Scientist: The target is a WYL domain-containing protein from Bacillota.

Target sequence: MLRVSNQKDNNDDIKIKRLYADDVGICGKVIIIQNAMNKNVNVKIRYNSKQEILNKEIPPVKIVKFIDKNLFYLISIENGELAYYRINRIIDIKLTKTKSIVSDEDLKLLDIFDYGYHICNRH

Starting minibinder sequence: SKKDQKKIDKLIKKIEKEIKKIQKINYESPEGDKKAEKLILKHAKKIFKYAKKIAKILFKKAKKRVSVIELILNIAAIMAGGNPIYVDIPYLPQ

Co-folded model of the target and the binder:
Amino acid sequence: MLRVSNQKDNNDDIKIKRLYADDVGICGKVIIIQNAMNKNVNVKIRYNSKQEILNKEIPPVKIVKFIDKNLFYLISIENGELAYYRINRIIDIKLTKTKSIVSDEDLKLLDIFDYGYHICNRH
Amino acid sequence: SKKDQKKIDKLIKKIEKEIKKIQKINYESPEGDKKAEKLILKHAKKIFKYAKKIAKILFKKAKKRVSVIELILNIAAIMAGGNPIYVDIPYLPQ
Repeated sequence: MLRVSNQKDNNDDIKIKRLYADDVGICGKVIIIQNAMNKNVNVKIRYNSKQEILNKEIPPVKIVKFIDKNLFYLISIENGELAYYRINRIIDIKLTKTKSIVSDEDLKLLDIFDYGYHICNRH
Repeated sequence: SKKDQKKIDKLIKKIEKEIKKIQKINYESPEGDKKAEKLILKHAKKIFKYAKKIAKILFKKAKKRVSVIELILNIAAIMAGGNPIYVDIPYLPQ
């Protein structure tokens, strides 16, 4: 039950702080993401979704910044849908040698970012 | 001013050098991954320090407030061929 994990959260406040990247950590991660996009390769991430730690290999397709919150997101396309990863919640990230495979049709999903369009949140 | 621009250009070159060092880091083993993380943070600390100096020059001379992370992103985008790799959008969906 998520509320059982929340009962542990009082002891986990220090752990939650350690699972978020500070500004220096974010700098390193954005450089790694840019390198992966330049090489057209997937990245492996450990990601803090607030409820659990996710381990995923994803194709990085764009970095976006939201003006009102000064928050940076890594955008991926997974199973034909946009996926959003807050960069300060990425615990670890590393390059892979696996080529990113995203169809030209799926890449059109990124057009939403050209017009300031937004997506419903998916906590 | 031309004097401030020369200072900024030197700092950008230092950032580019450190970015290249991060780009060369190898992820071949579990022990290499831990060493790689330390090296990334070491170079990222230098990059952040240099970018903060640029931001201070821009604020002092032109009253322009610049996000340090946006500055680093733009420098890395120019290194990759001059195409921006991020976009601002007007609001975050909830």

Colleague: All structures and binding outcomes here are predictions from modelled complexes, not measurements.

Scientist: What do the binder edits Ile72Phe, Pro90Arg and Pro93Gln do?

Colleague: They are predicted to destabilize the complex severely, leaving no reliable pose. Ile72, in helix 3, rests against target Cys27 and Ile31, where a ring may be too bulky. The loop prolines make no lasting target contact, but replacing them could loosen the backbone.

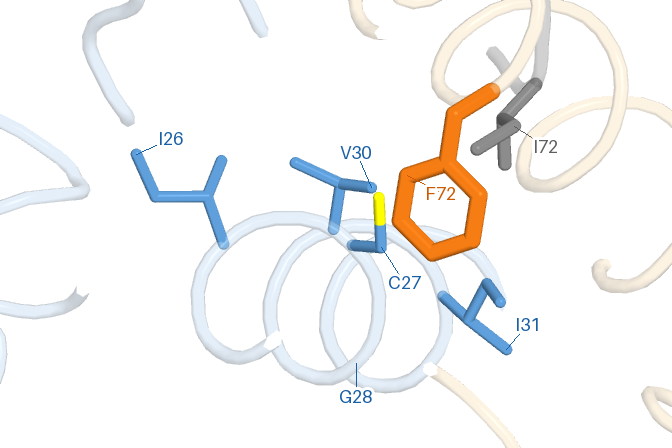
Ile72Phe near target Cys27 and Ile31, with the old side chain gray, the new one orange and target residues blue. The close-ups each come from a single predicted structure, whose polar contacts are dashed; the text counts only contacts that most of the models share.

Scientist: What about Leu41Val, Ser67Asp and Asp88Lys?

Colleague: The modelled interface improves, and this design becomes the incumbent. Loop residue Ser67 only grazes the target, whereas Asp67 forms a salt bridge with target Lys65 and lies against target Phe72. Lys88 gives up Asp88's bridge to that lysine but still touches target Ile67. Position 41 stays peripheral. Relocating the negative charge may help, though the pose shifts and no edit is isolated.

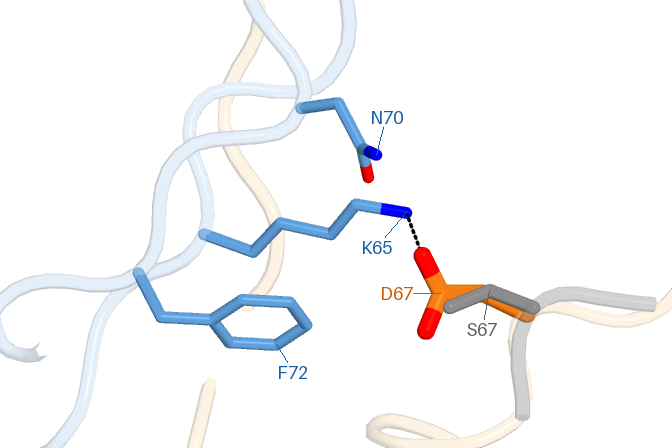
Ser67Asp beside target Lys65, Asn70 and Phe72.

Scientist: And Ile69Asn, Glu70Asn and Leu73Ala?

Colleague: That design badly underperforms in silico, with no dependable pose. In the incumbent's helix 3, Ile69 and Leu73 cover a hydrophobic target patch including Val30 and Phe72, while Glu70 pairs with target Lys65. The edits probably sacrifice both nonpolar burial and charge pairing.

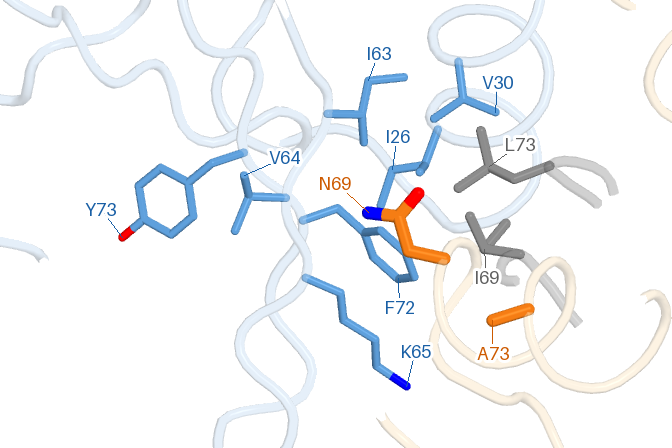
Ile69Asn and Leu73Ala near target Ile26, Val30, Ile63 and Phe72.

Scientist: How does Glu28Leu fare?

Colleague: The modelled interaction gets much weaker. Glu28, in the loop after helix 1, forms a salt bridge with target Lys97, while leucine finds no lasting partner. The pose shifts, and binder Leu73 loses its backbone hydrogen bond to target Gln34. I infer that the charge helps anchor this edge.

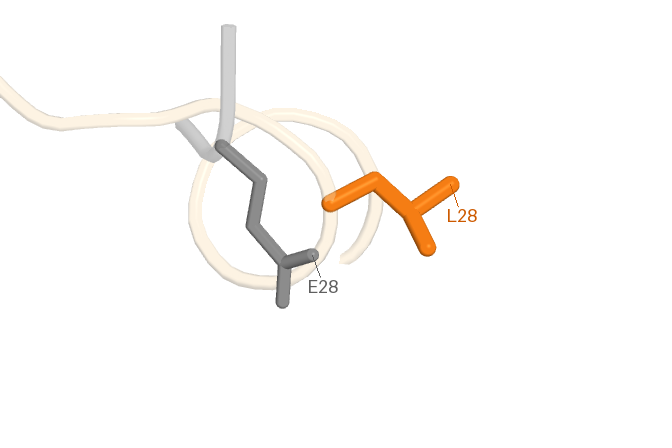
Glu28Leu, with no target residue near enough to be drawn.

Scientist: What happens with Asp67Val, Glu70Asp and Tyr91Phe?

Colleague: The modelled interface deteriorates sharply, and no convincing pose emerges. Valine cannot keep Asp67's salt bridge to target Lys65, and Asp70 has less reach toward that lysine than glutamate. Loop residue Tyr91 only skims the target, so I suspect the other edits more.

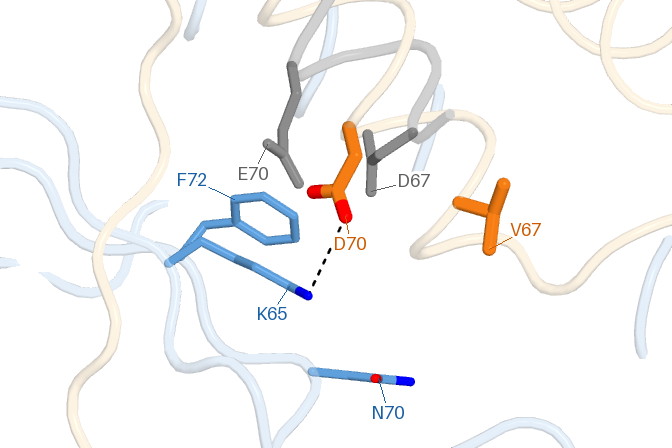
Glu70Asp and Asp67Val near target Lys65, Asn70 and Phe72.

Scientist: Take Asp67Gly with Ala80Gly.

Colleague: The pair is predicted to be very harmful, leaving the placement uncertain. Gly67 has no side chain to offer target Lys65 or Phe72. Ala80 just brushes target Asn38, but glycine there could weaken helix 3.

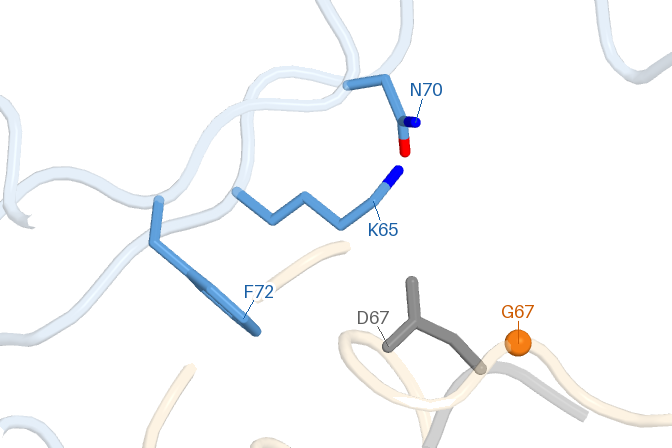
Ala80Gly's companion edit, Asp67Gly, beside target Lys65, Asn70 and Phe72.

Scientist: What of Ile19Asn and Glu70Gln?

Colleague: They are predicted to destabilize the complex greatly, and no pose is trustworthy. Ile19, in helix 1, covers target Ile31, a poor partner for a polar amide. Gln70 keeps glutamate's length but lacks the charge that pairs with target Lys65. Either loss could be responsible.

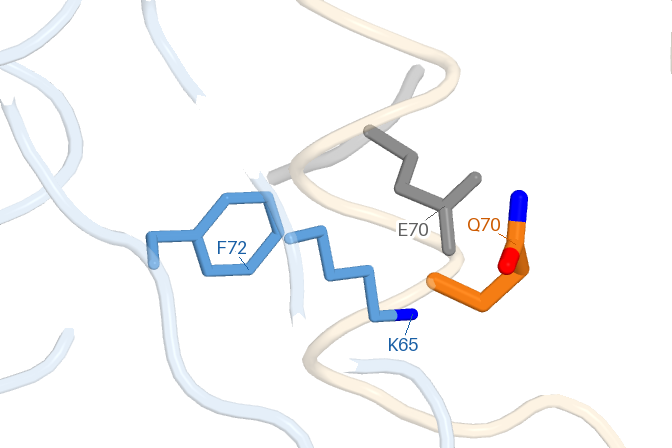
Glu70Gln near target Lys65 and Phe72.

Scientist: How about Gln23Met, Leu73Met and Lys88His?

Colleague: The modelled interaction weakens considerably. Met23, in helix 1, keeps target Asn35 and adds target Ile31, and Met73 retains leucine's hydrophobic neighbours, but His88 only grazes the surface. As the pose shifts, binder Glu28 loses target Lys97, binder Ile69 leaves target Val30, and backbone hydrogen bonds to target Gln34 and Lys65 disappear. Those wider losses may outweigh the local gain.

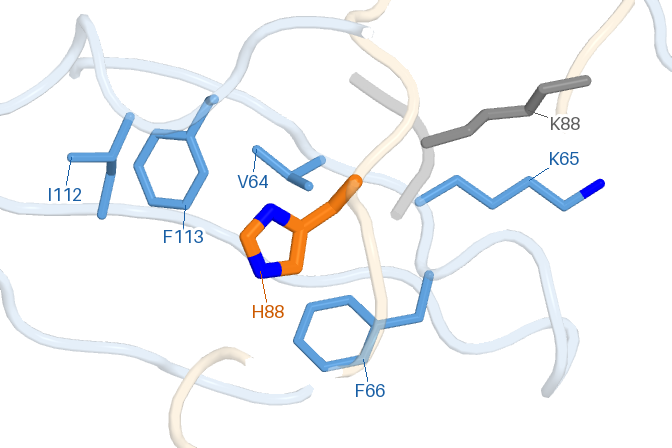
Lys88His near target Lys65, Phe66 and Phe113.

Scientist: What does Phe48Met do?

Colleague: It is predicted to stabilize the complex, and the incumbent now carries it. Phe48, in helix 2, lies against target Asp23 and Val24. Methionine keeps both and also reaches target Cys27, so a flexible chain seems to fit this helical surface better than a rigid ring. Binder Leu73's hydrogen bond to target Gln34 disappears here too, suggesting it is dispensable.

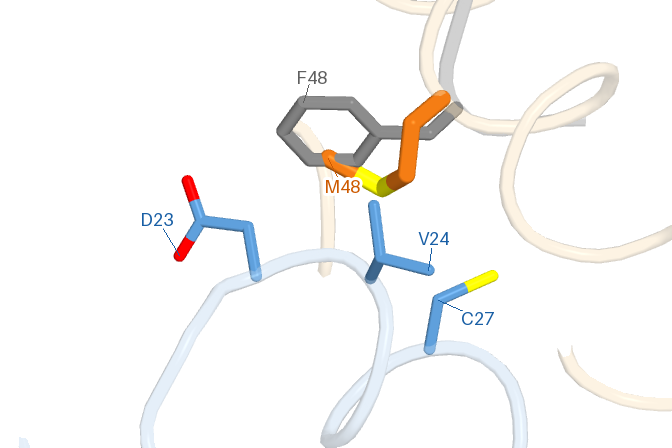
Phe48Met against target Asp23, Val24 and Cys27.

Scientist: And Ala76Val with Ala77Gln?

Colleague: The modelled interface deteriorates markedly. Both helix 3 alanines lightly touch target Gln34. Val76 makes fuller contact with it, while Gln77 finds no stable partner. The pose shifts and binder Ile69 loses target Val30, so the added bulk may push the helix out of place.

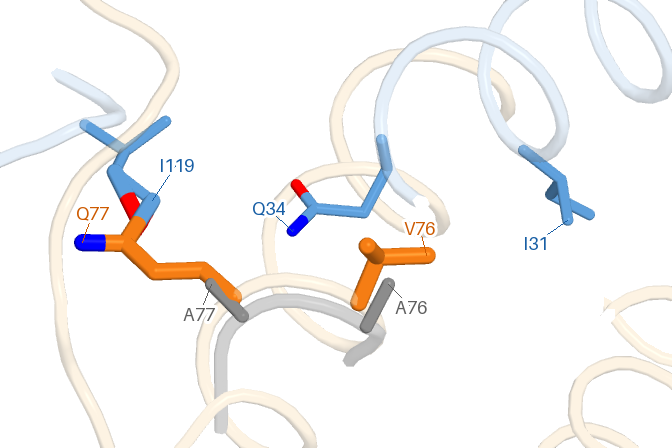
Ala76Val and Ala77Gln near target Ile31, Gln34 and Ile119.

Scientist: What comes of Ile22Arg and Glu28Lys?

Colleague: This design underperforms heavily in silico and yields no credible pose. Arginine puts a charge where helix 1's Ile22 covers hydrophobic target Ile31. Lys28 would repel target Lys97, which glutamate attracts. That fits the Glu28Leu result, although Arg22 may contribute.

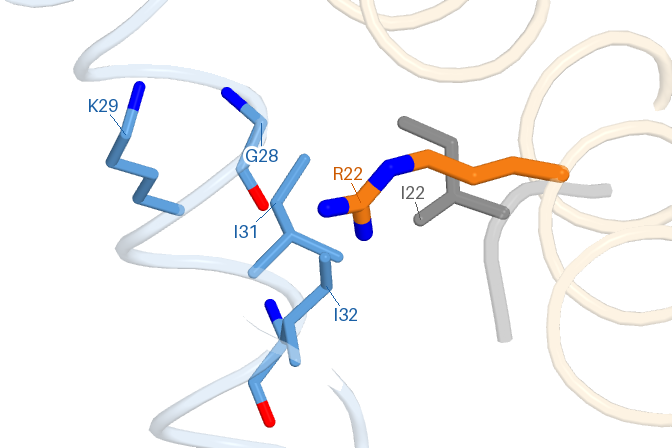
Ile22Arg near target Gly28, Lys29, Ile31 and Ile32.

Scientist: What about Asp67Met alone?

Colleague: It is predicted to be severely harmful, with no settled pose. Methionine cannot form a salt bridge with target Lys65, but neither can the starting serine, so charge is probably only part of it. Serine and aspartate are both short, polar and good at capping a helix, which may matter just before helix 3.

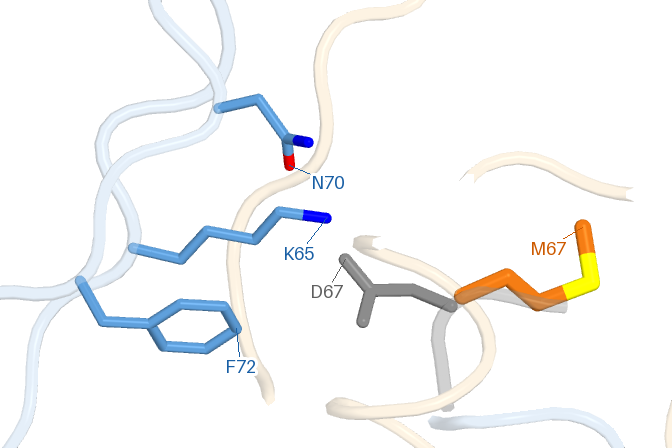
Asp67Met beside target Lys65, Asn70 and Phe72.

Scientist: How do Leu58His, Ile78Trp and Lys88His fare?

Colleague: The modelled interaction becomes far weaker. Positions 58 and 78, in helices 2 and 3, make no persistent target contact before or after, though they could affect the binder's own packing. His88 keeps target Ile67 but trades target Lys65 for Gly116 and Tyr117. The pose moves, and binder Ile69 again loses target Val30. The contacts don't single out a cause.

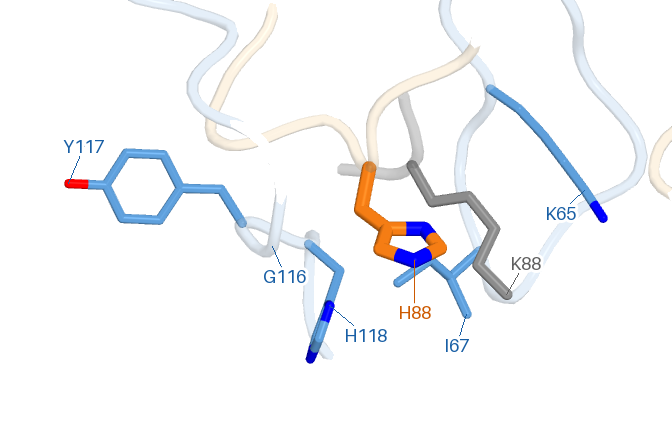
Lys88His near target Lys65, Ile67, Gly116 and Tyr117.

Scientist: And Glu70Asp with Lys88Ala?

Colleague: Together they are predicted to destabilize the complex substantially. Asp70 still bridges to target Lys65, but Ala88 loses lysine's contacts with target Lys65 and Ile67. In the shifted pose, binder Ile69 swaps target Val30 for Asp23, binder Ile72 leaves target Ile31, and binder Ile89 leaves target Phe113. Keeping the bridge with a shorter acid may drag helix 3 aside, or the loop may miss its lysine.

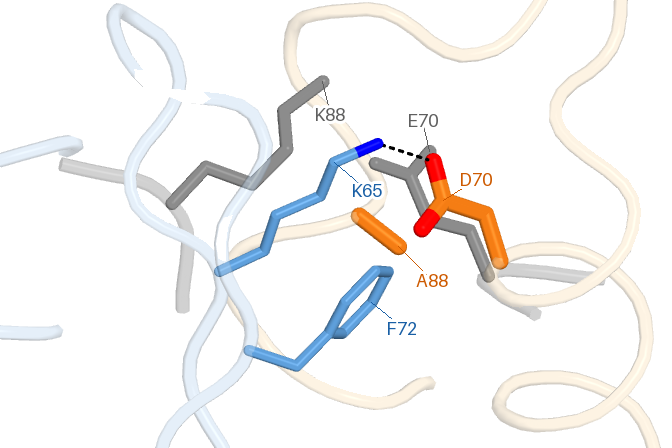
Glu70Asp and Lys88Ala, with target Lys65 and Phe72.

Scientist: What happens with Glu31Asp, Leu71Phe and Pro84Asp?

Colleague: The modelled interface deteriorates drastically, and no firm pose remains. Glu31 in helix 2 and Leu71 in helix 3 have no lasting target contact, and loop residue Pro84 only skims target Tyr117 and His118. The contacts don't explain this, though the binder's own shape may suffer.

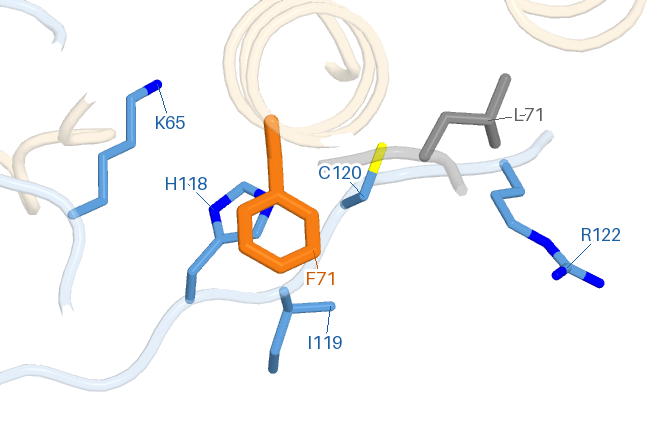
Leu71Phe near target Lys65, His118, Ile119 and Cys120.

Scientist: What about Val41Glu and Tyr86Phe?

Colleague: This design outperforms the incumbent in silico and replaces it. Position 41, in helix 2, still only grazes target Val24. Loop residue Tyr86 touches target Ile63, and in the shifted pose Phe86 also reaches target Lys65 and Phe72. Dropping the hydroxyl may let the ring settle into that largely nonpolar patch, though the edits cannot be credited separately.

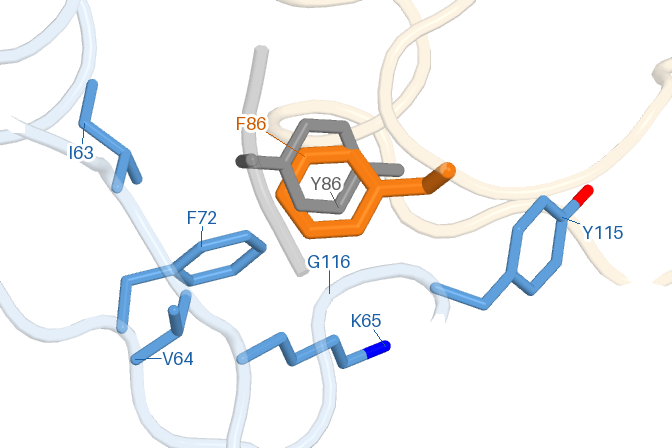
Tyr86Phe near target Ile63, Lys65 and Phe72.

Scientist: Which design is best overall?

Colleague: That one, which far outperforms the start in silico and has a confidently predicted interface. Relative to the start, it carries Leu41Glu, Phe48Met, Ser67Asp, Tyr86Phe and Asp88Lys.

Final sequence: SKKDQKKIDKLIKKIEKEIKKIQKINYESPEGDKKAEKLIEKHAKKIMKYAKKIAKILFKKAKKRVDVIELILNIAAIMAGGNPIFVKIPYLPQ

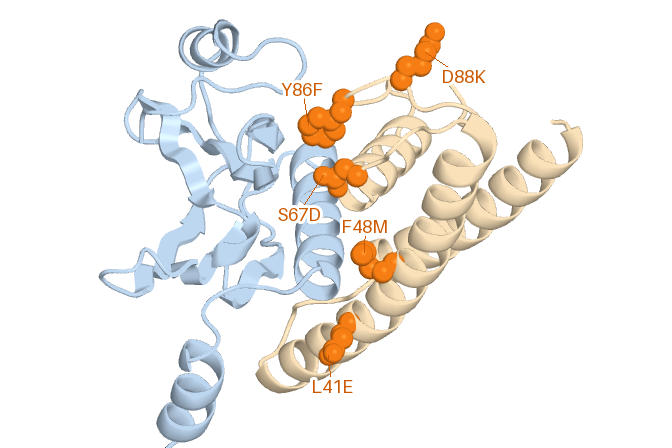
The whole final complex, with the target pale blue, the binder pale orange and side chains that differ from the start as orange spheres.

Scientist: So what does this target want from a binder?

Colleague: The predictions favor aliphatic side chains along the target helix from Asp23 to Ile32: binder Ile19, Ile22 and Ile72 on target Ile31, and flexible Met48 over target Val24 and Cys27. Binder Ile69, Leu73 and Phe86 extend that hydrophobic cover to target Val30, Ile63 and Phe72. At the edges, they favor acids facing the target's lysines, with binder Glu28 at Lys97 and binder Asp67 and Glu70 at Lys65.

They disfavor leucine at binder position 28 and methionine at 67. Evidence from combined edits also argues, less firmly, against polar residues in the hydrophobic patch, extra bulk at binder positions 72, 76 and 77, shortening or neutralizing Glu70, and histidine or alanine at 88. A new contact is a poor bargain in these predictions when helix 3 loses its hold on target Val30.